Designing a minibinder for Cmr5

The target was the CRISPR type III-B/RAMP module-associated protein Cmr5 from Thermofilum sp.

Target sequence: MDPVRRAVEDFSKLQNLIAQGIESGILDEDMGQSFRARARSVLSMIEDVGLVPALSFCFARATKSTYNRVVSAWQKGWGAEAQRERGKKMIGKEEGGYAFYLFLVLSYLRELGILKKDPAQPVEALGELVDVQVLAAKLLTPYCIQLKKLAEAVYTREKPGGE

Starting binder: DFAAALVKFARLLESSSTRQAFSELLSFFSEGQLERFGRYLAQLTDEEAAARGRYFDEKAKNGELDPAFFRRENPFAEAIQ

Predicted starting complex, target first:
């Protein structure tokens, strides 16, 4: 598995999905900036506190509801969301940024064969990683570095005070 | 495929602490060493892999599976280097 090639492919899909979600009114207009912030901060957190604690934090910040919506959109696009848009809240930039990042990372670990659990079930996936999280983080790092570089190149930083 | 082999082998080890210690030891390997060791592990039969797992389990029980382990002994030197 080439982590750089996979990161480029995933980021290209992410860009399209974010643009479509913003256009449809489902995603906060600053979602790309939020993903950039998460790609920068979560990699540092993994280094500081370890893989499983860092990804657990991502899930807590994303919330289960937002995470499930992001996973569904990744798999099926925003079509179903657009049809049921009435009455549903827009996905906030913070929650969405953590959700997209967490899903991409778990999906990559599954693609490597490190993770057998479905990335859509993040608590079970995190449980599977506990005993091998140091090795998994080492194998994950080139992918995350490439995502960070792409996000920094494509999205601007969040505006001061506007959060 | 070599990443999966490394993790699959780590999961053969009998205790959480042994699996974590092994994971930490491998984190010091270069990417090339990880690839070579993973390919070595992937080629083992189930019986051979279990024997290698028992080796690491025994080292862990004797308190010998510590961060300096591979500097003191490296039974896999030919596979890794």
């Amino acid at each position: 598995m080439d982590p750089v090639r996979r990161a480029v492919e995933d980021f290209s899909k992410l860009q399209n999905l974010i643009a479509q979600g913003i256009e449809s009114g489902i995603l906060d207009e600053d979602m790309g900036q939020s993903f950039r912030a998460r790609a920068r901060s979560v990699l540092s957190m993994i280094e500081d506190v370890g893989l499983v604690p860092a990804l657990s934090f991502c899930f807590a910040r994303a919330t289960k509801s937002t995470y499930n919506r992001v996973v569904s959109a990744w798999q099926k696009g925003w079509g179903a969301e657009a049809q049921r848009e009435r009455g549903k809240k827009m996905i906030g930039k913070e929650e969405g940024g953590y959700a997209f990042y967490l899903f991409l990372v778990l999906s990559y670990l599954r693609e490597l064969g490190i993770l057998k659990k479905d990335p859509a079930q993040p608590v079970e996936a995190l449980g599977e990683l506990v005993d091998v999280q140091v090795l998994a983080a080492k194998l994950l790092t080139p992918y995350c570095i490439q995502l960070k570089k792409l996000a920094e190149a494509v999205y601007t930083r969040e505006k001061p005070g506007g959060e | 495929d070599f990443a999966a082999a490394l993790v699959k082998f780590a999961r053969l080890l009998e205790s959480s602490s042994t699996r974590q210690a092994f994971s930490e030891l491998l984190s010091f390997f270069s990417e090339g060493q990880l690839e070579r060791f993973g390919r070595y592990l992937a080629q083992l039969t189930d019986e051979e892999a279990a024997a290698r797992g028992r080796y690491f389990d025994e080292k862990a029980k004797n308190g010998e599976l510590d961060p300096a382990f591979f500097r003191r002994e490296n039974p896999f030197a030919e596979a890794i280097q």

All the structures and binding effects here came from computation, and none was measured.

We began by altering the binder with V7K/A10Q, and its predicted grip on the target was greatly loosened. In the first helix, V7 had rested against the target's I114 and V132, while A10 just grazed V132. The mutant could not be placed reliably on the target. Perhaps charged and polar side chains suited this greasy patch poorly. The starting design stayed.

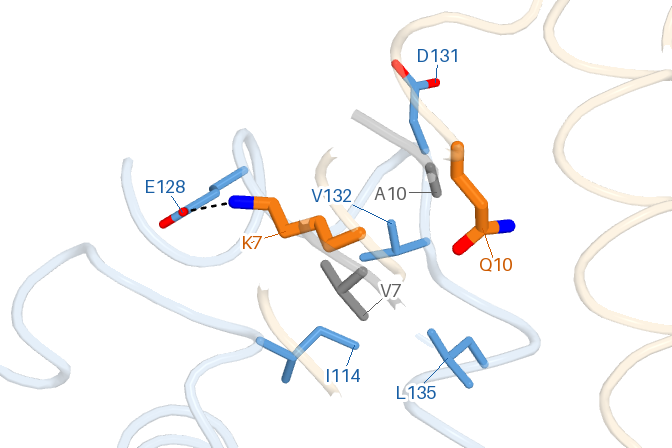
V7K/A10Q near the target's I114 and V132, with old side chains in gray, new ones in orange and target residues in blue. These views use one predicted model apiece and draw its polar contacts as dashes; the text goes by what most predictions agree on, which may be fewer bonds.

Relative to the best design so far, S16Y/R19H/S23M made a far poorer binder in the prediction. All of these sat on the second helix. S16 had hydrogen-bonded to the target's D131, R19 had formed a salt bridge with it, and S23 had reached the backbone of L135. No trustworthy complex emerged, possibly because the new side chains could not reproduce that polar network, and we set the mutant aside.

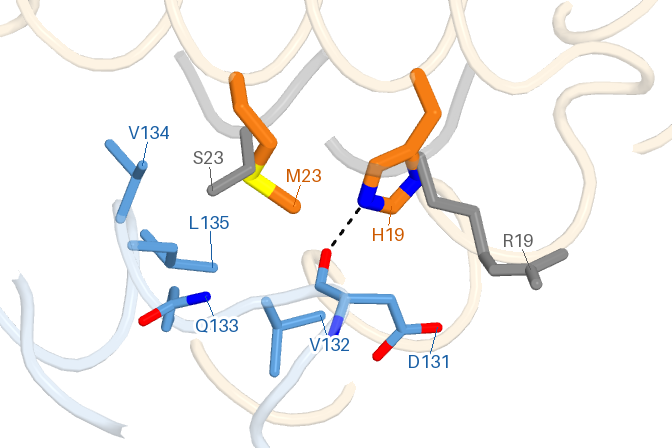
S23M and R19H beside the target's D131, V132 and L135.

R11Q/S23M/S27Y likely made the binder far looser, by the same computed comparison, and was dropped. R11 had paired with the target's E128 and hydrogen-bonded to the backbones of E128 and I114, while the backbone of S27 bonded to K138. Glutamine lacked the charge for that pairing, and methionine lacked the hydroxyl of S23. With the binding mode now uncertain, we could not separate these effects.

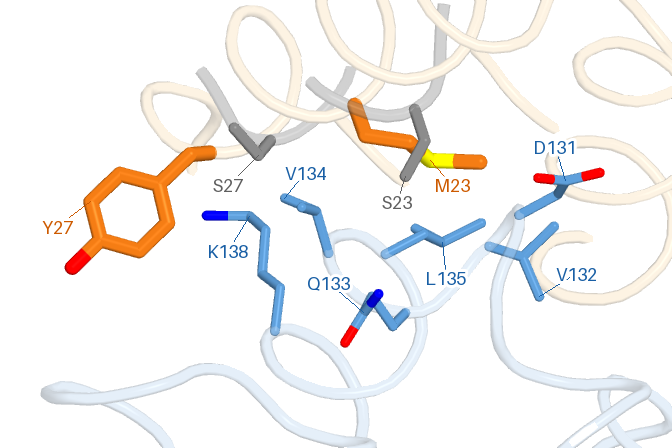
S23M and S27Y alongside the target's V132, V134, L135 and K138.

With Q20R/R54A in place, the binder was predicted to underperform the best design so far. R20 kept its backbone bond to the target's D131 and traded glutamine's side-chain hydrogen bond for a salt bridge, but the neighboring R19 stopped packing against D131. Adjacent arginines may have competed for the same aspartate. Position 54, on the fourth helix, made no lasting target contact either way. Neither substitution was kept.

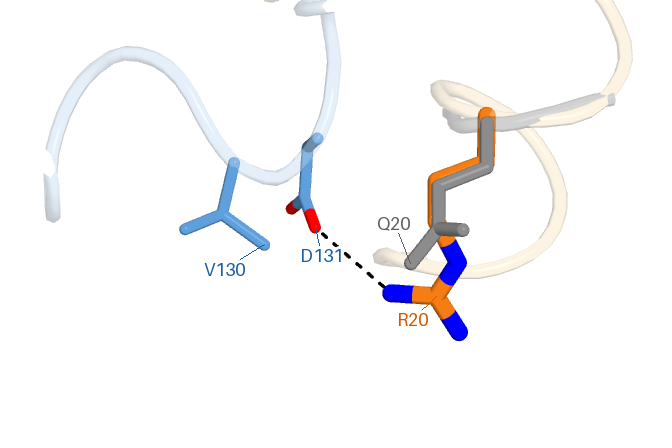
Q20R next to the target's V130 and D131.

We then altered the binder with D1S/F29L, and its modelled grip tightened. At the amino terminus, D1 had made no stable contact, whereas S1 hydrogen-bonded to the backbone of the target's L112. In the loop after the second helix, L29 preserved the backbone bond to K138, and the binder's nearby L34 gained packing against L135. Either end of the interface could have supplied the benefit. This became the best design so far.

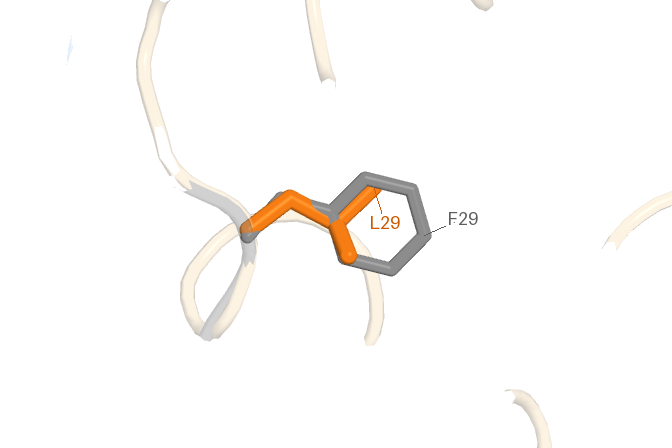
F29L, with no target residue near enough to be drawn.

Compared with that design, A4E/S23A/S27I gave a much poorer predicted binder, and we left it behind. A4 had lain against the target's G113, where a long, charged glutamate may have had little room. Alanine at 23 removed the hydroxyl of a serine that bonded to the backbones of V132 and L135, and isoleucine added branched bulk near K138. The mutant found no dependable position on the target.

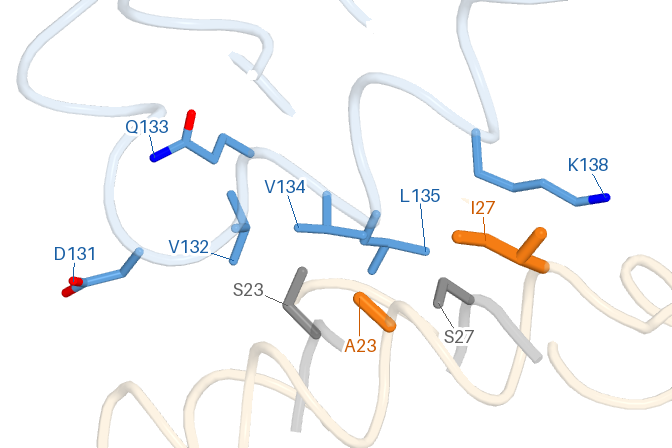
S23A and S27I facing the target's V132, L135 and K138.

V7F/S23Y/E24V likely loosened binding a great deal, according to the model. V7 had nestled against the target's I114, S23 against V132 and E24 against V134. Putting aromatic rings at 7 and 23 plausibly overfilled the interface, though no reliable complex was available to show it. The best design so far was unchanged.

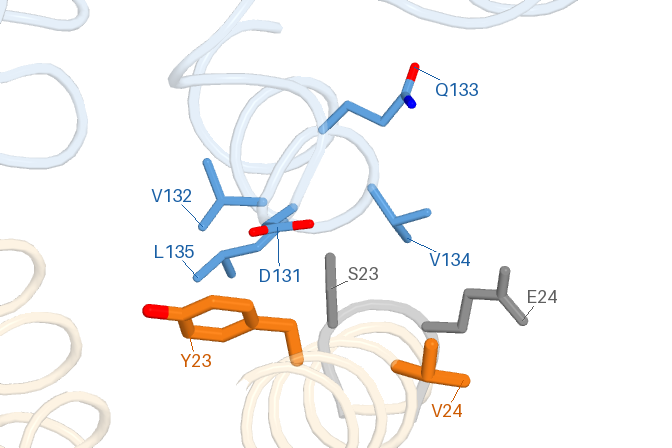
S23Y and E24V by the target's V132, V134 and L135.

With A21E/E31M in place, the binder was expected to outbind the best design so far. On the third helix, E31 had held no steady contact, but M31 lay against the target's K138 and L139. A flexible, nonpolar methionine could suit both the leucine and the hydrocarbon stem of the lysine. The binder's S23 also picked up a bond to the backbone of V134, while position 21 stayed out of contact. Methionine was the more obvious explanation, but the substitutions were tested together, and both were carried forward.

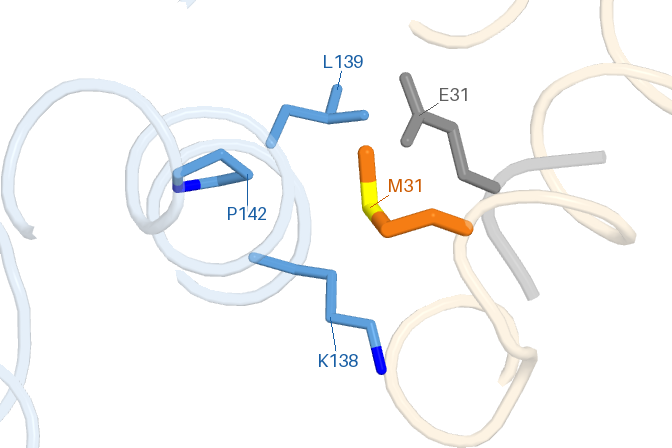
E31M with the target's K138, L139 and P142.

Next the binder was altered by R19N/L29I, which sharply loosened its predicted grip. The short, neutral N19 scarcely reached the target's D131, so the salt bridge was gone. I29 retained the backbone bond to K138. Farther off, the binder's R11 lost its salt bridge to E128 and its bond to the I114 backbone. Some new packing on V132 and V134 apparently could not compensate, and we discarded the mutant.

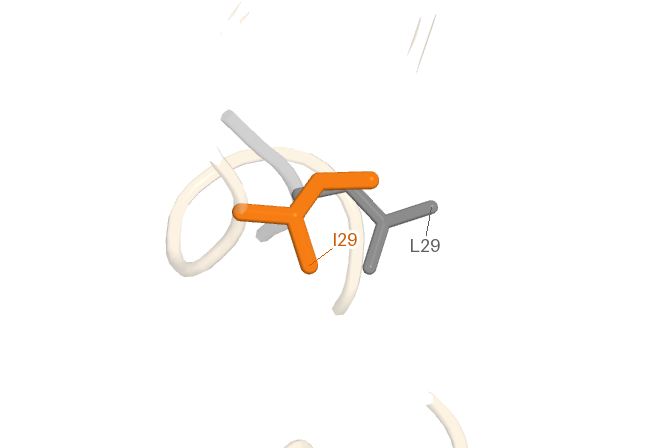
L29I, which has no target residue close enough to appear.

Against the best design so far, Q20H/L29I made a far weaker binder in the calculation and was also dropped. Q20 had packed against and hydrogen-bonded to the target's D131, whereas H20 held no lasting contact. The binder's S23 lost its hold on V132 and V134 too, although L34 gained contact with L139. Since I29 still bonded to K138, the visible damage lay mainly along the second helix.

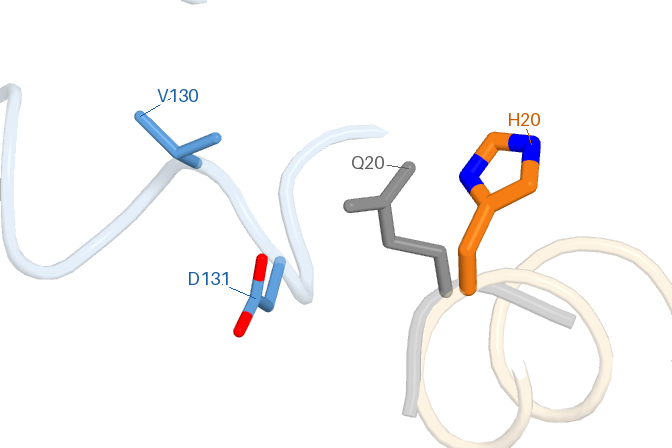
Q20H close to the target's V130 and D131.

A3P/S27A/A51R likely made a tighter binder than the best design so far, as computed. P3 kept alanine's packing on the target's L112 and I114 and extended it to L139. Proline offered a compact nonpolar ring, and helices often tolerate it in their first turn. A27 kept the backbone bond to K138 and added packing on V134, while the binder's V7 regained contact with V132. Position 51, on the fourth helix, had no steady target contact before or after. The gain may have come from snugger nonpolar packing, and all three substitutions went forward.

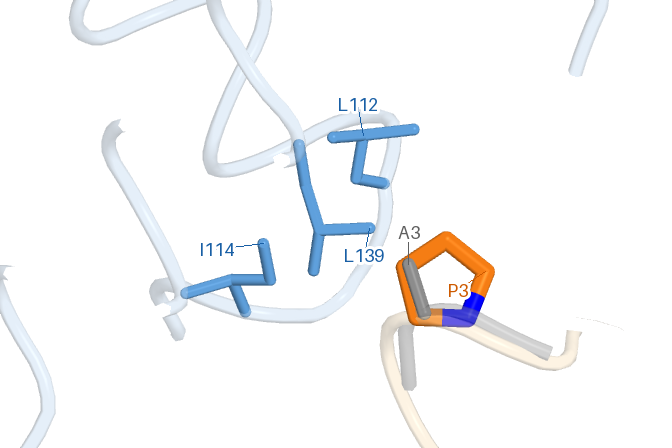
A3P among the target's L112, I114 and L139.

With P3W/R11H in place, the binder was predicted to fall far short of that new best design, so we did not keep it. Tryptophan may have been too large for the spot P3 occupied among the target's L112, I114 and L139. Histidine, shorter and mostly neutral, was an unlikely replacement for R11 at E128. The model gave no convincing complex.

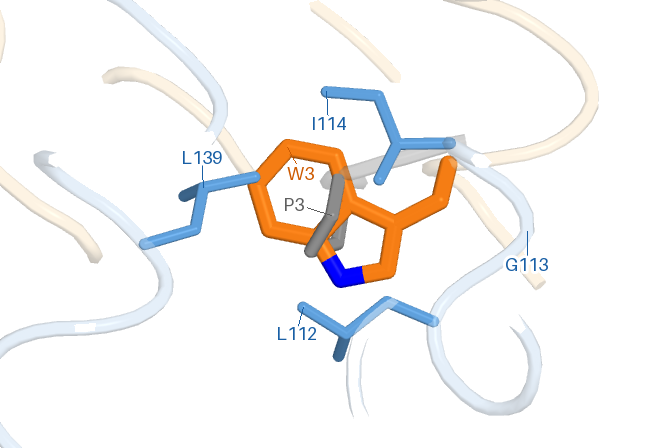
P3W and the target's L112, G113, I114 and L139.

We altered the first helix with F2Q/L6P/R11M, and the computed grip was greatly loosened. F2 had packed on the target's L139, L6 had brushed L135, and R11 had paired with E128. The mutant gave up both an aromatic ring and a positive charge, and a proline this far into the helix probably disrupted it. Its placement was unresolved, and it was set aside.

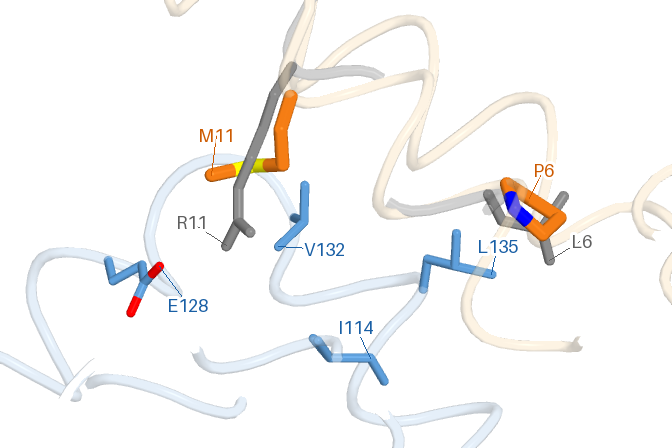
R11M and L6P near the target's I114, E128 and L135.

Relative to the best design so far, S1W/A4S/S23Y gave a far poorer predicted binder. S1 and S23 had both hydrogen-bonded to the target's backbone, and A4 had sat against G113. Large rings may have been unable to approach that backbone as the serines did, but without a reliable structure this remained an inference. Nothing was carried forward.

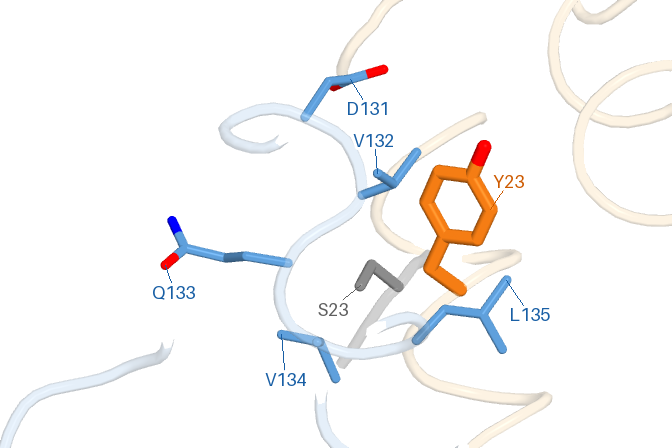
S23Y beside the target's V132, V134 and L135.

Q20E/L34D likely made the binder much looser in the model, and we rejected it. Q20 had hydrogen-bonded to the target's D131, where glutamate would set negative charge against negative charge. L34 had packed on L135 and K138, and aspartate would remove that nonpolar surface. Either could explain why no credible binding mode was found.

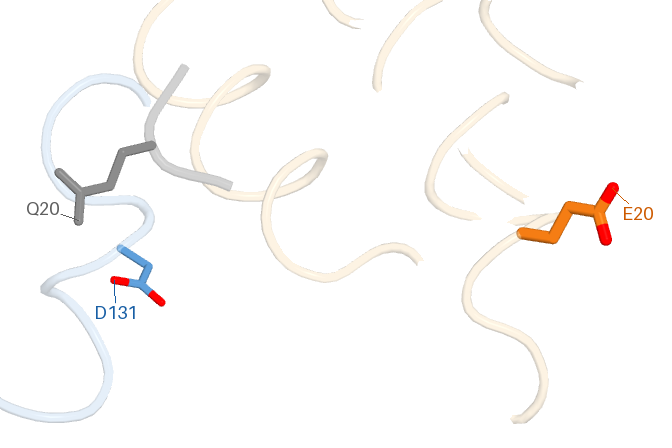
Q20E by the target's D131, with the mutant laid onto the earlier design's pose.

With R11K/S23G in place, the binder was expected to underperform the best design so far by a wide margin. K11 kept the salt bridge to the target's E128, but lost arginine's packing and its bonds to the target backbone. G23 only skimmed V134 and L135, without the serine's hydrogen bonds. The binder's Q20 also lost its bond to D131, and L34 its packing on L135. Preserving the charge was not enough in this combination, which we dropped.

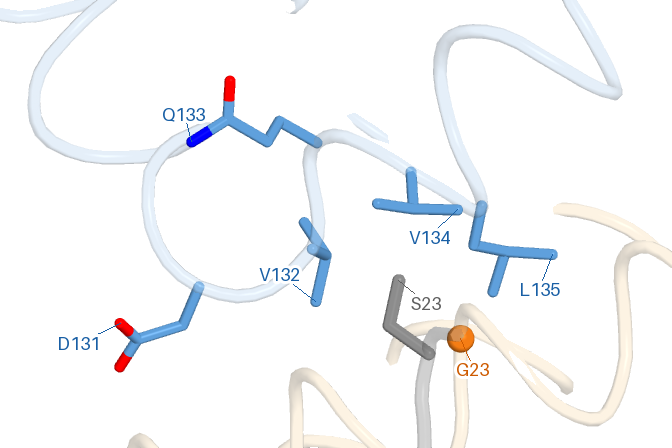
S23G opposite the target's V132, V134 and L135.

The binder was then altered by R11A/L29I, and its predicted grip slackened greatly. A11 kept none of arginine's contacts with the target's E128 and I114, and the binder's V7 slipped off V132. I29 again preserved the bond to K138. Losing arginine was the visible cost, but every mutant with L29I had fared badly, so a hidden penalty from isoleucine remained possible. The best design so far stood.

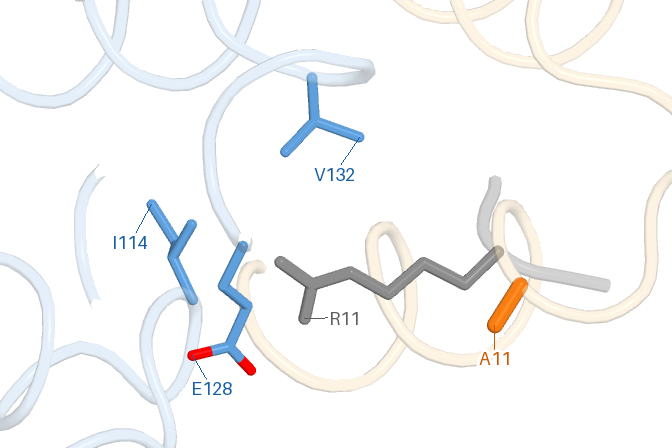
R11A with the target's I114, E128 and V132.

Compared with the best design so far, V7I/S23R made a much poorer binder in the prediction and was not kept. V7 had fitted against the target's I114 and V132, and S23 had bonded to the backbones of V132 and L135. Isoleucine added only a carbon, so the long, charged arginine seemed the likelier misfit, though the uncertain complex could not settle that.

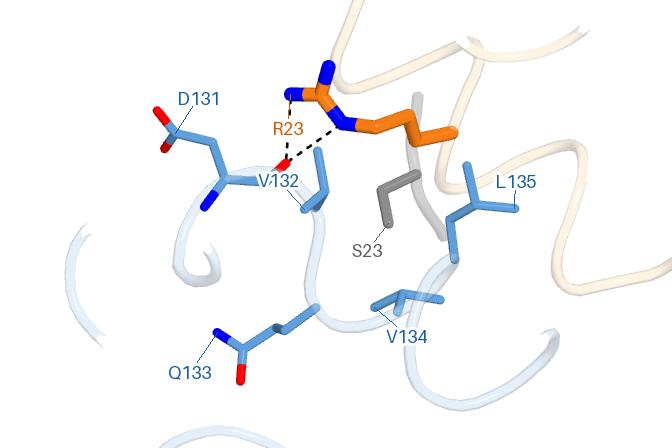
S23R alongside the target's D131, V132 and L135.

The best design overall therefore carried D1S/A3P/A21E/S27A/F29L/E31M/A51R. It was predicted to bind far better than the starting design, with a confidently modelled interface.

Final binder: SFPAALVKFARLLESSSTRQEFSELLAFLSMGQLERFGRYLAQLTDEEAARRGRYFDEKAKNGELDPAFFRRENPFAEAIQ

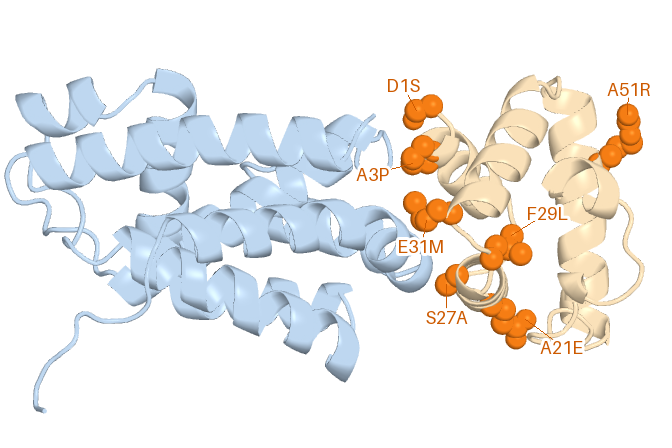
The whole final complex, with the target in pale blue, the binder in pale orange and side chains that differ from the start as orange spheres.

So what did this target want? The predictions favored a polar core on the binder: arginine at 11 for the target's E128 and nearby backbone, S16, R19 and Q20 around D131, and a small hydroxyl side chain at 23 for the backbones of V132 and L135. Every mutant that changed one of these lost ground, although always with other substitutions present.

Around that core, the predictions favored closely fitted nonpolar side chains. The binder's F2, P3, A4 and V7 covered the target's L112, G113, I114, V132 and L139, with S1 bonding to the L112 backbone. L26, A27, M31 and L34 covered V134, L135, K138 and L139, helped by E24 packing on V134 and by backbone bonds from 27 and 29 to K138. The predictions argued against large rings at 1, 3, 7, 23 or 27, charge at 4, 7, 20 or 34, isoleucine at 29, and proline deep in the first helix, with the caution that each of these was seen only in combination.